Side-chain changes in a minibinder against a Campylobacter jejuni LPD7 domain-containing protein

The starting design was a 75-residue minibinder that wrapped around its target, an LPD7 domain-containing protein from Campylobacter jejuni (the sequence may cover just one domain).

Target sequence: MYQNIKHDFSNYYFDKEKKEFFNRKLDFKVQDNGDSIALNSKNSQNMSEKVSLMLKMAMAKGWDLDNLNIKGSDKFKAEYYKQIAEIQKNKIKELENDLKAKEQKNNE

Starting design: PPETPEERKARQEASTAASERFAKSMGIPIVKGEPAEFEEEAAERKGGPPIPTYTLEPPPPNSAAARLRRLLALL

Backbone model:
């Protein structure tokens, strides 16, 4: 998964002055306004990719994903909540793996 | 208590710096001022339909969130 993210980023640019990510292939941009992350896109295609980038940005900024204000269409919000649920599920799986690693160390 | 202008500026600067660090960690090229305009913005200037905007925004650094962070820093 992490390796796929690196491959997919070949079409992205980050504008240091505008503080925005720009994807030329999928024709959208995501701007970091400091207090908000804004997606600008004319179409609803690839909403999963768009929301995924926004959530990665929010995590990099240290935001609490369970306490964000969301503005947009019902489809955008639905995709957002779907991905939040996936992130929480993955965090639970990682915690389970950490507990297994600690159990292995204790047995050693 | 409400956030001061200095605290707000520092928070915003740290937040935007995090986006640049994220871009660097992912190997995303960093440019100074994209010379080509986003086509949708150009269409908007020529009287095209407005570009839809979708936002994520944390609550202000409310007292609860700031207090929690300070409490965790004391541990």
């Amino acid at each position: 998964m992490y390796q796929n993210i690196k491959h997919d980023f070949s079409n992205y640019y980050f504008d240091k002055e505008k503080k925005e990510f720009f994807n030329r292939k999928l024709d959208f941009k995501v701007q970091d306004n400091g207090d908000s992350i804004a997606l600008n896109s004319k179409n609803s295609q690839n909403m999963s990719e768009k929301v995924s980038l926004m959530l990665k940005m929010a995590m990099a900024k240290g935001w609490d994903l369970d306490n964000l204000n969301i503005k947009g269409s019902d489809k955008f919000k639905a995709e957002y909540y779907k991905q939040i649920a996936e992130i929480q599920k993955n965090k639970i799986k990682e915690l389970e793996n950490d507990l297994k690693a600690k159990e292995q160390k204790n047995n050693e | 208590p409400p956030e001061t202008p200095e605290e707000r500026k520092a928070r915003q600067e740290a937040s935007t710096a995090a986006s640049e660090r994220f871009a660097k960690s992912m190997g995303i090229p960093i440019v100074k001022g994209e010379p080509a305009e986003f086509e949708e913005e150009a269409a908007e200037r020529k009287g095209g339909p407005p570009i839809p905007t979708y936002t994520l925004e944390p609550p202000p650094p409310n007292s609860a969130a700031a207090r929690l962070r300070r409490l965790l820093a004391l541990l």

The binder's first helix lay against target Phe14, Phe21 and Lys61, the following loop paired with the backbone at target Phe14 and Lys16, and a short strand ran between target Leu39 and Lys71. All structures and binding changes here came from a computational model's assessment of each interface, with nothing measured. Each variant was built on, and compared with, the best design up to that point, called the template.

1. As a result of Q12N, predicted affinity was neither gained nor lost. In the first helix, glutamine had hydrogen-bonded to target Asp35. The shorter asparagine rested against target Gly34 instead, suggesting that the bond was dispensable.

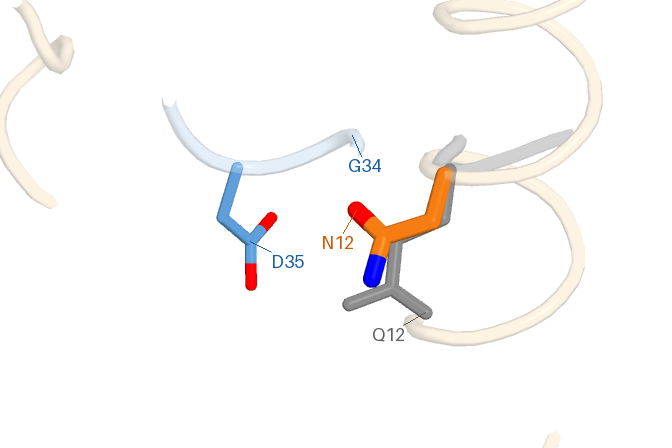
Q12N near target Gly34 and Asp35, with the old side chain gray, the new one orange and target residues blue. Here and below, any dashes link polar atoms that lie close in one sampled model; some don't hold up in repeat predictions, and the text doesn't count them.

2. The V31Y variant's computed affinity probably stayed level with the template. This loop position lost its packing against target Asp15 but kept target Tyr13 and the backbone hydrogen bonds to target Phe14 and Lys16, which need no particular side chain.

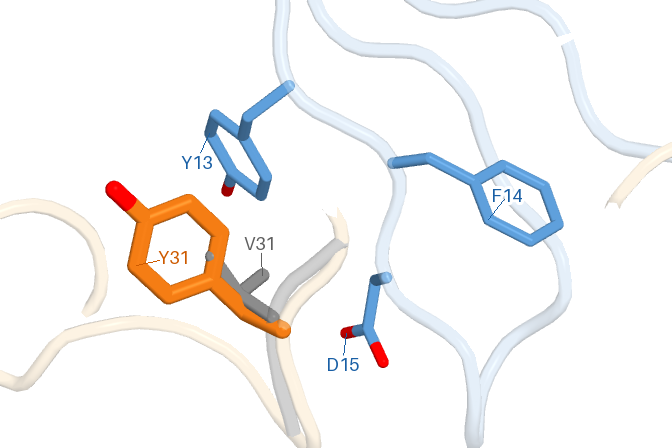
V31Y beside target Tyr13, Phe14 and Asp15.

3. Seemingly, the F38L variant's modelled affinity was the same as the template's. The loop phenylalanine had touched target Phe22 and Asp27. Leucine, smaller but still hydrophobic, reached only the former, so the ring appeared unnecessary.

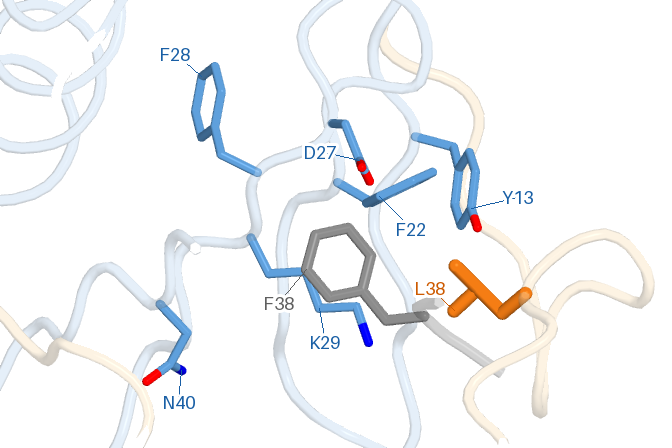
F38L with target residues including Phe22, Asp27 and Lys29.

4. P52K brought neither a gain nor a loss in predicted affinity. Just before the binder's strand, lysine kept the backbone bond to target Ser41 but gave up proline's contact with target Lys42. Binder Glu34 also came near the similarly charged target Glu20.

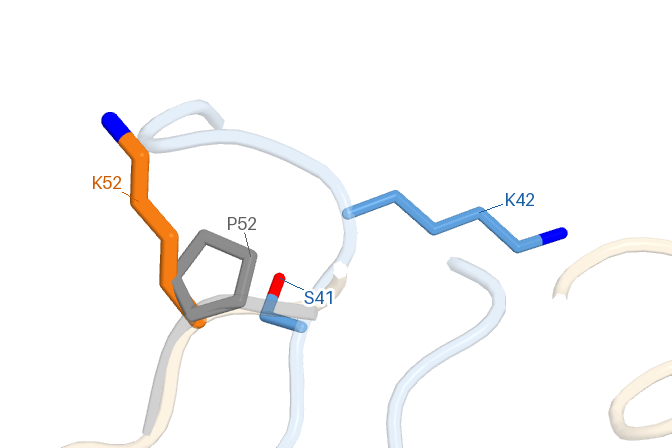
P52K next to target Ser41 and Lys42.

5. The E57T variant's expected affinity probably matched the template's. Threonine, which generally suits strands, preserved the backbone pairing with target Asn69. Glutamate's contact with target Ser36 disappeared, as did that between binder Phe38 and target Phe22.

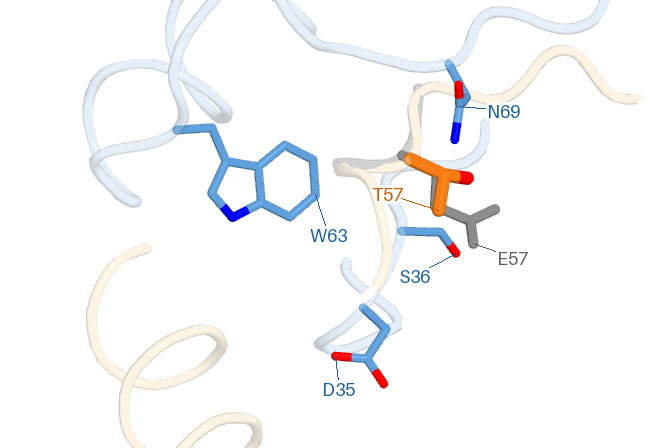
E57T among target Asp35, Ser36, Trp63 and Asn69.

6. R8M seemed to leave computed affinity unchanged. The first-helix arginine had formed a salt bridge with target Asp35, whereas neutral methionine found no lasting partner, and binder Pro29 came off target Tyr13. The bridge apparently contributed little, perhaps because binder Arg11 also paired with that aspartate.

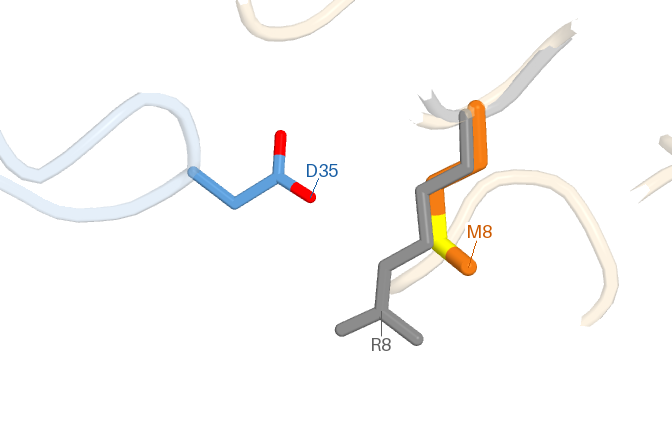
R8M and target Asp35.

7. With E41Q, predicted affinity neither rose nor fell. Removing this charge from the second helix broke a salt bridge to target Lys29 and left glutamine only grazing target Arg24. New contacts from binder Phe38 to target Arg24 and binder Tyr54 to target Ser73 may have compensated.

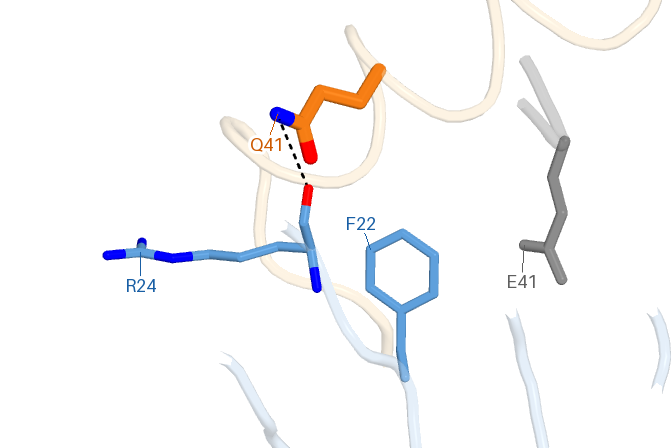
E41Q near target Phe22 and Arg24, with the old binder overlaid on the new pose.

8. The S15A variant probably stayed level with the template in modelled affinity. Losing the hydroxyl removed side-chain hydrogen bonds to target Gly34 and Lys61. Alanine, a good helix former, still nestled against the glycine and kept the backbone bond to the lysine.

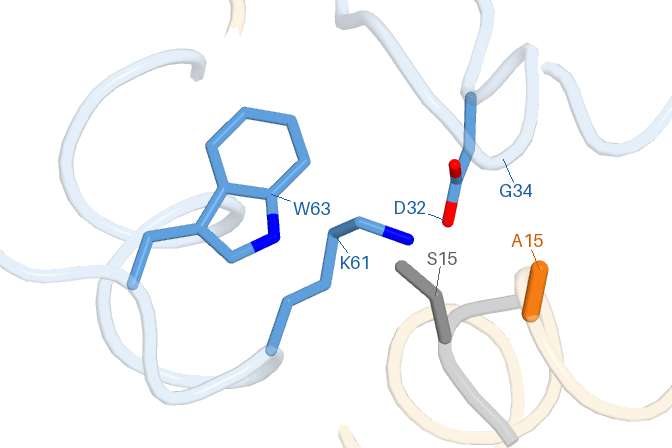
S15A among target Asp32, Gly34, Lys61 and Trp63.

9. The A23L variant's predicted affinity appeared the same as the template's. Leucine met target Phe14 and Phe21 just as alanine had, while binder Ala18 and Ser19, in the same helix, lost packing contacts. The extra bulk may simply have redistributed contact.

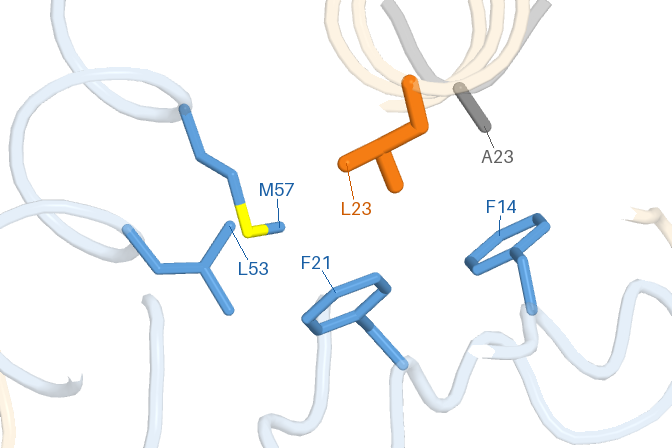
A23L with target Phe14, Phe21, Leu53 and Met57.

10. As a result of F38D, computed affinity was neither gained nor lost. Aspartate gave up the ring's contacts with target Phe22 and Asp27 and made no stable ones of its own, another sign that this loop phenylalanine added little.

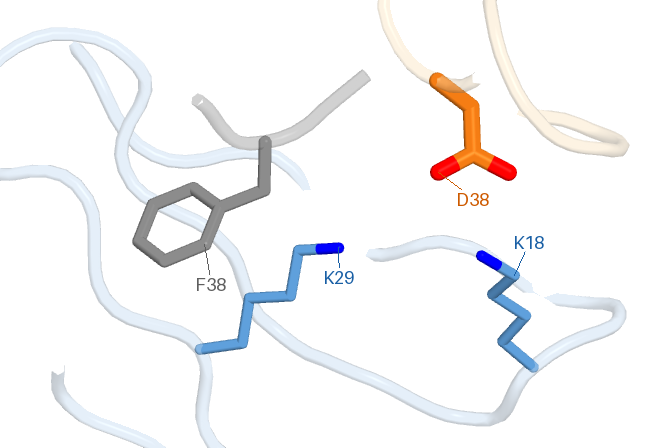
F38D near target Lys18 and Lys29, with the old binder superimposed on the new pose.

11. The A18Q variant's expected affinity probably held at the template's level. Both residues leaned on target Lys61 from the first helix, and the longer side chain found no hydrogen bond for its amide. Binder Tyr54 picked up target Ser73, as it had in several other neutral variants.

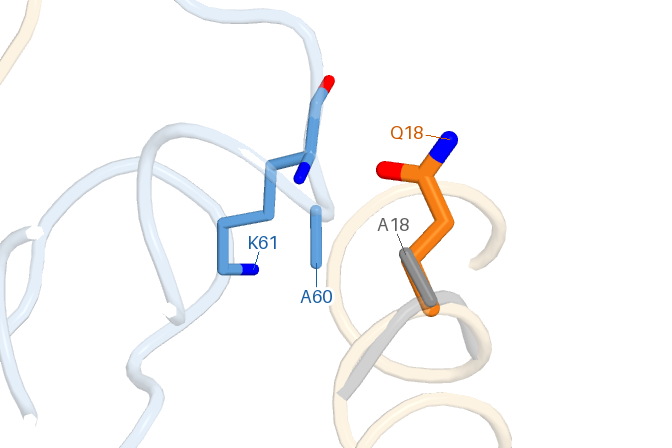
A18Q beside target Ala60 and Lys61.

12. Seemingly, the A36Y variant's predicted affinity was higher than the template's. The loop alanine had only brushed target Arg24. Tyrosine packed against target Phe22, Arg24 and Lys29, hydrogen-bonded to target Asp27 and the backbone of target Asn23, and bonded through its own backbone to that lysine. Binder Val31 and Glu34 also reached target Phe22, although binder Phe38 left it and binder Pro52 lost its backbone bond to target Ser41. Tyrosine plausibly anchored the loop, since its ring suits aromatic neighbors and the long stems of basic side chains, while its hydroxyl satisfies polar groups. This variant became the template.

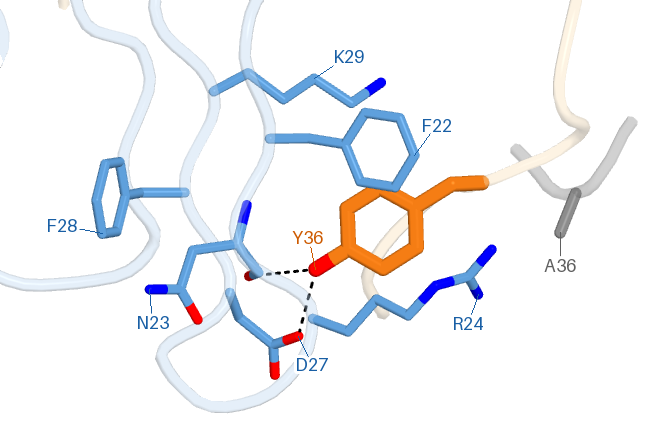
A36Y with target residues including Phe22, Asn23, Arg24, Asp27 and Lys29.

13. K32Y neither added to nor took from modelled affinity. This loop position exchanged contact with target Glu17 for target Lys16, while binder Ser15 and Ile51 lost some packing. Here the ring found no comparable cluster of partners.

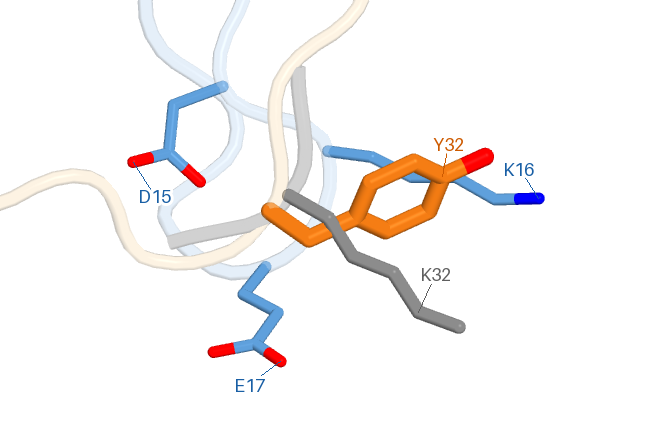
K32Y alongside target Asp15, Lys16 and Glu17.

14. The T16W variant's computed affinity probably rose above the template's. In the first helix, threonine had touched target Lys19 and Asp32. Tryptophan kept both, extended over target Asn33 and Gly34, and hydrogen-bonded to the backbone of target Asp32. Its broad ring and NH donor likely suited this stretch of backbone. Binder Ser19 also gained a hydrogen bond to target Lys61, and binder Arg69 a salt bridge to target Asp64. The change was carried forward with A36Y.

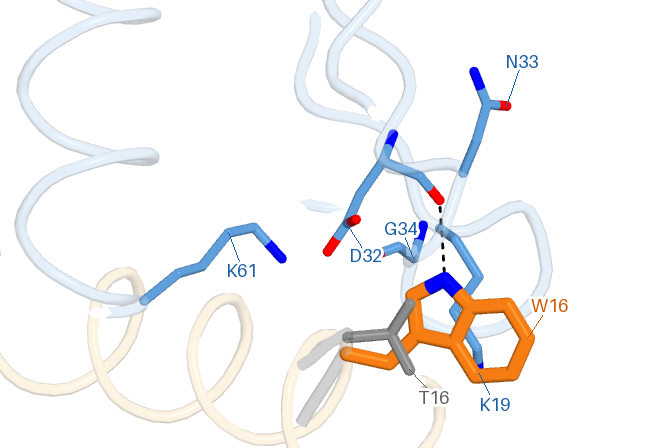
T16W with target Lys19, Asp32, Asn33, Gly34 and Lys61.

15. The P58R variant seemed equal to the template in predicted affinity. Just past the binder's strand, arginine kept proline's contact with target Trp63, lost target Leu68 and added a backbone bond to target Asp35. Binder Arg8 lost its bridge to that aspartate and binder Thr55 left target Ala38, so the effects may have cancelled.

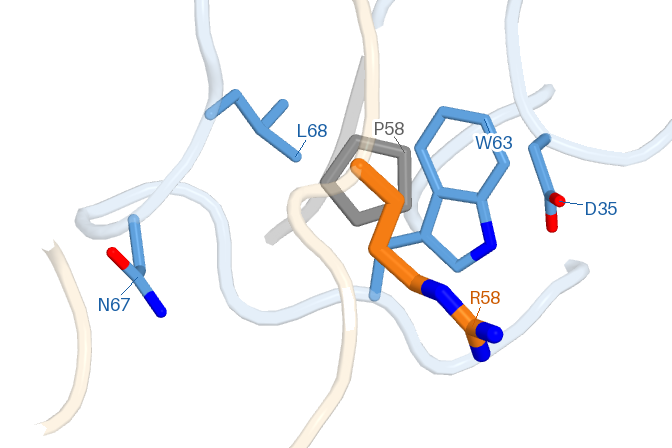
P58R among target Asp35, Trp63, Asn67 and Leu68.

16. With R8H, expected affinity was neither gained nor lost. Histidine replaced the salt bridge to target Asp35 with a hydrogen bond and packing. As with methionine, this helix position appeared not to need arginine.

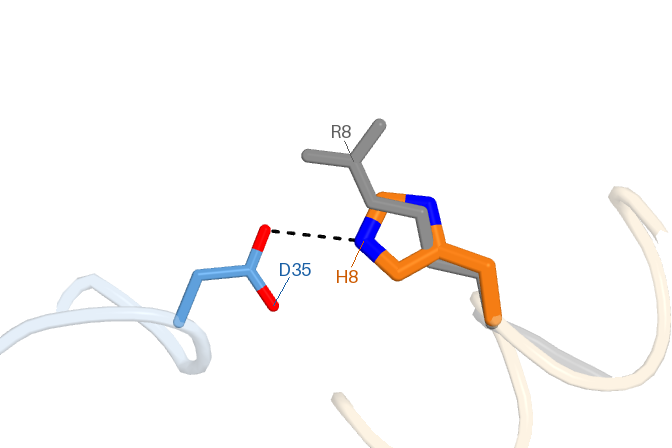
R8H and target Asp35.

17. The S19N variant's modelled affinity probably stayed level with the template. From the first helix, asparagine kept the hydrogen bond to target Asp32 and packed against it, but lost serine's contacts with target Phe14 and Lys61. A new salt bridge from binder Arg69 to target Asp66 brought no evident net benefit.

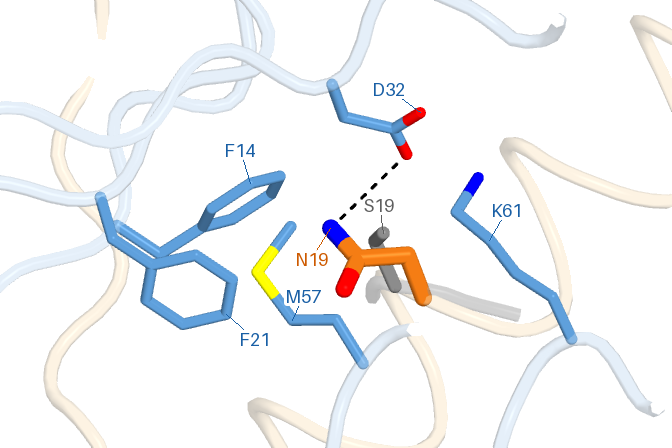
S19N with target Phe14, Phe21, Asp32, Met57 and Lys61.

18. Compared with the template, the F38T variant's predicted affinity was seemingly higher, and the change was kept. Phenylalanine had by now lain against target Asp27 and Phe28, and threonine added target Lys29. Nearby, hydrogen bonds formed from the backbone of binder Glu39 to target Asp27, despite their like charges, and from binder Glu40 to target Ser41, while binder Phe22 and Tyr54 lost some hydrophobic packing. A small, branched residue may have let the loop settle better. Leucine and aspartate had been neutral here, but on an earlier template, so the benefit could depend on threonine itself, on the neighboring binder Tyr36, or on both.

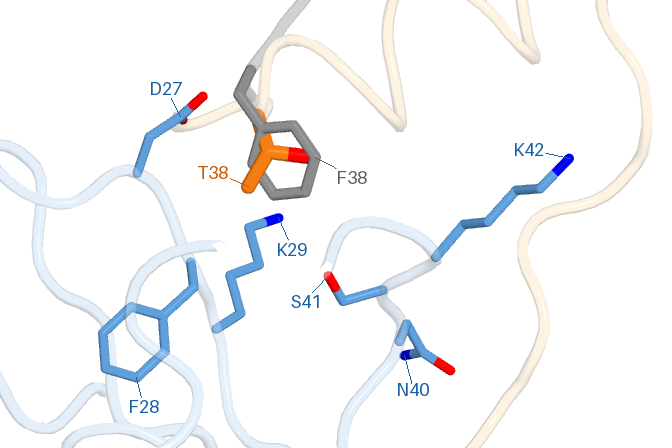
F38T with target residues including Asp27, Phe28, Lys29 and Ser41.

The best design combined A36Y, T16W and F38T. It was predicted to bind far better than the start, with a confidently modelled interface.

Final design: PPETPEERKARQEASWAASERFAKSMGIPIVKGEPYETEEEAAERKGGPPIPTYTLEPPPPNSAAARLRRLLALL

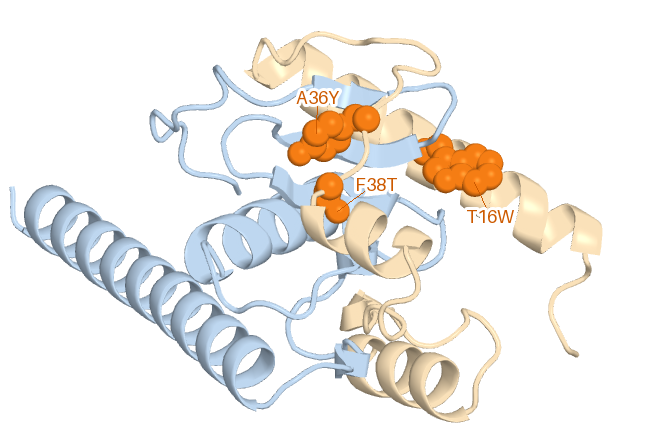
The final complex, with the target pale blue, the binder pale orange and side chains that differ from the start as orange spheres.

Overall, the predictions favored large aromatics where they could both pack and hydrogen-bond: tryptophan at binder position 16, over target Asp32 to Gly34, and tyrosine at binder position 36, against target Phe22, Arg24 and Lys29. With those present, they preferred compact threonine to phenylalanine at binder position 38. The rest of the modelled interface rested largely on hydrophobic binder Phe22, Ile28, Tyr54 and Leu56, none of which was varied, and on backbone pairing at binder positions 29, 31 and 54 to 57.

No change was predicted to weaken binding clearly, so the things to avoid are those that earned nothing: adding bulk that merely kept or swapped partners (binder positions 18, 23, 31 and 32), and adjusting individual polar contacts (binder positions 8, 12, 15, 19 and 41). The predictions rewarded side chains that kept their existing target neighbors and reached new ones as well.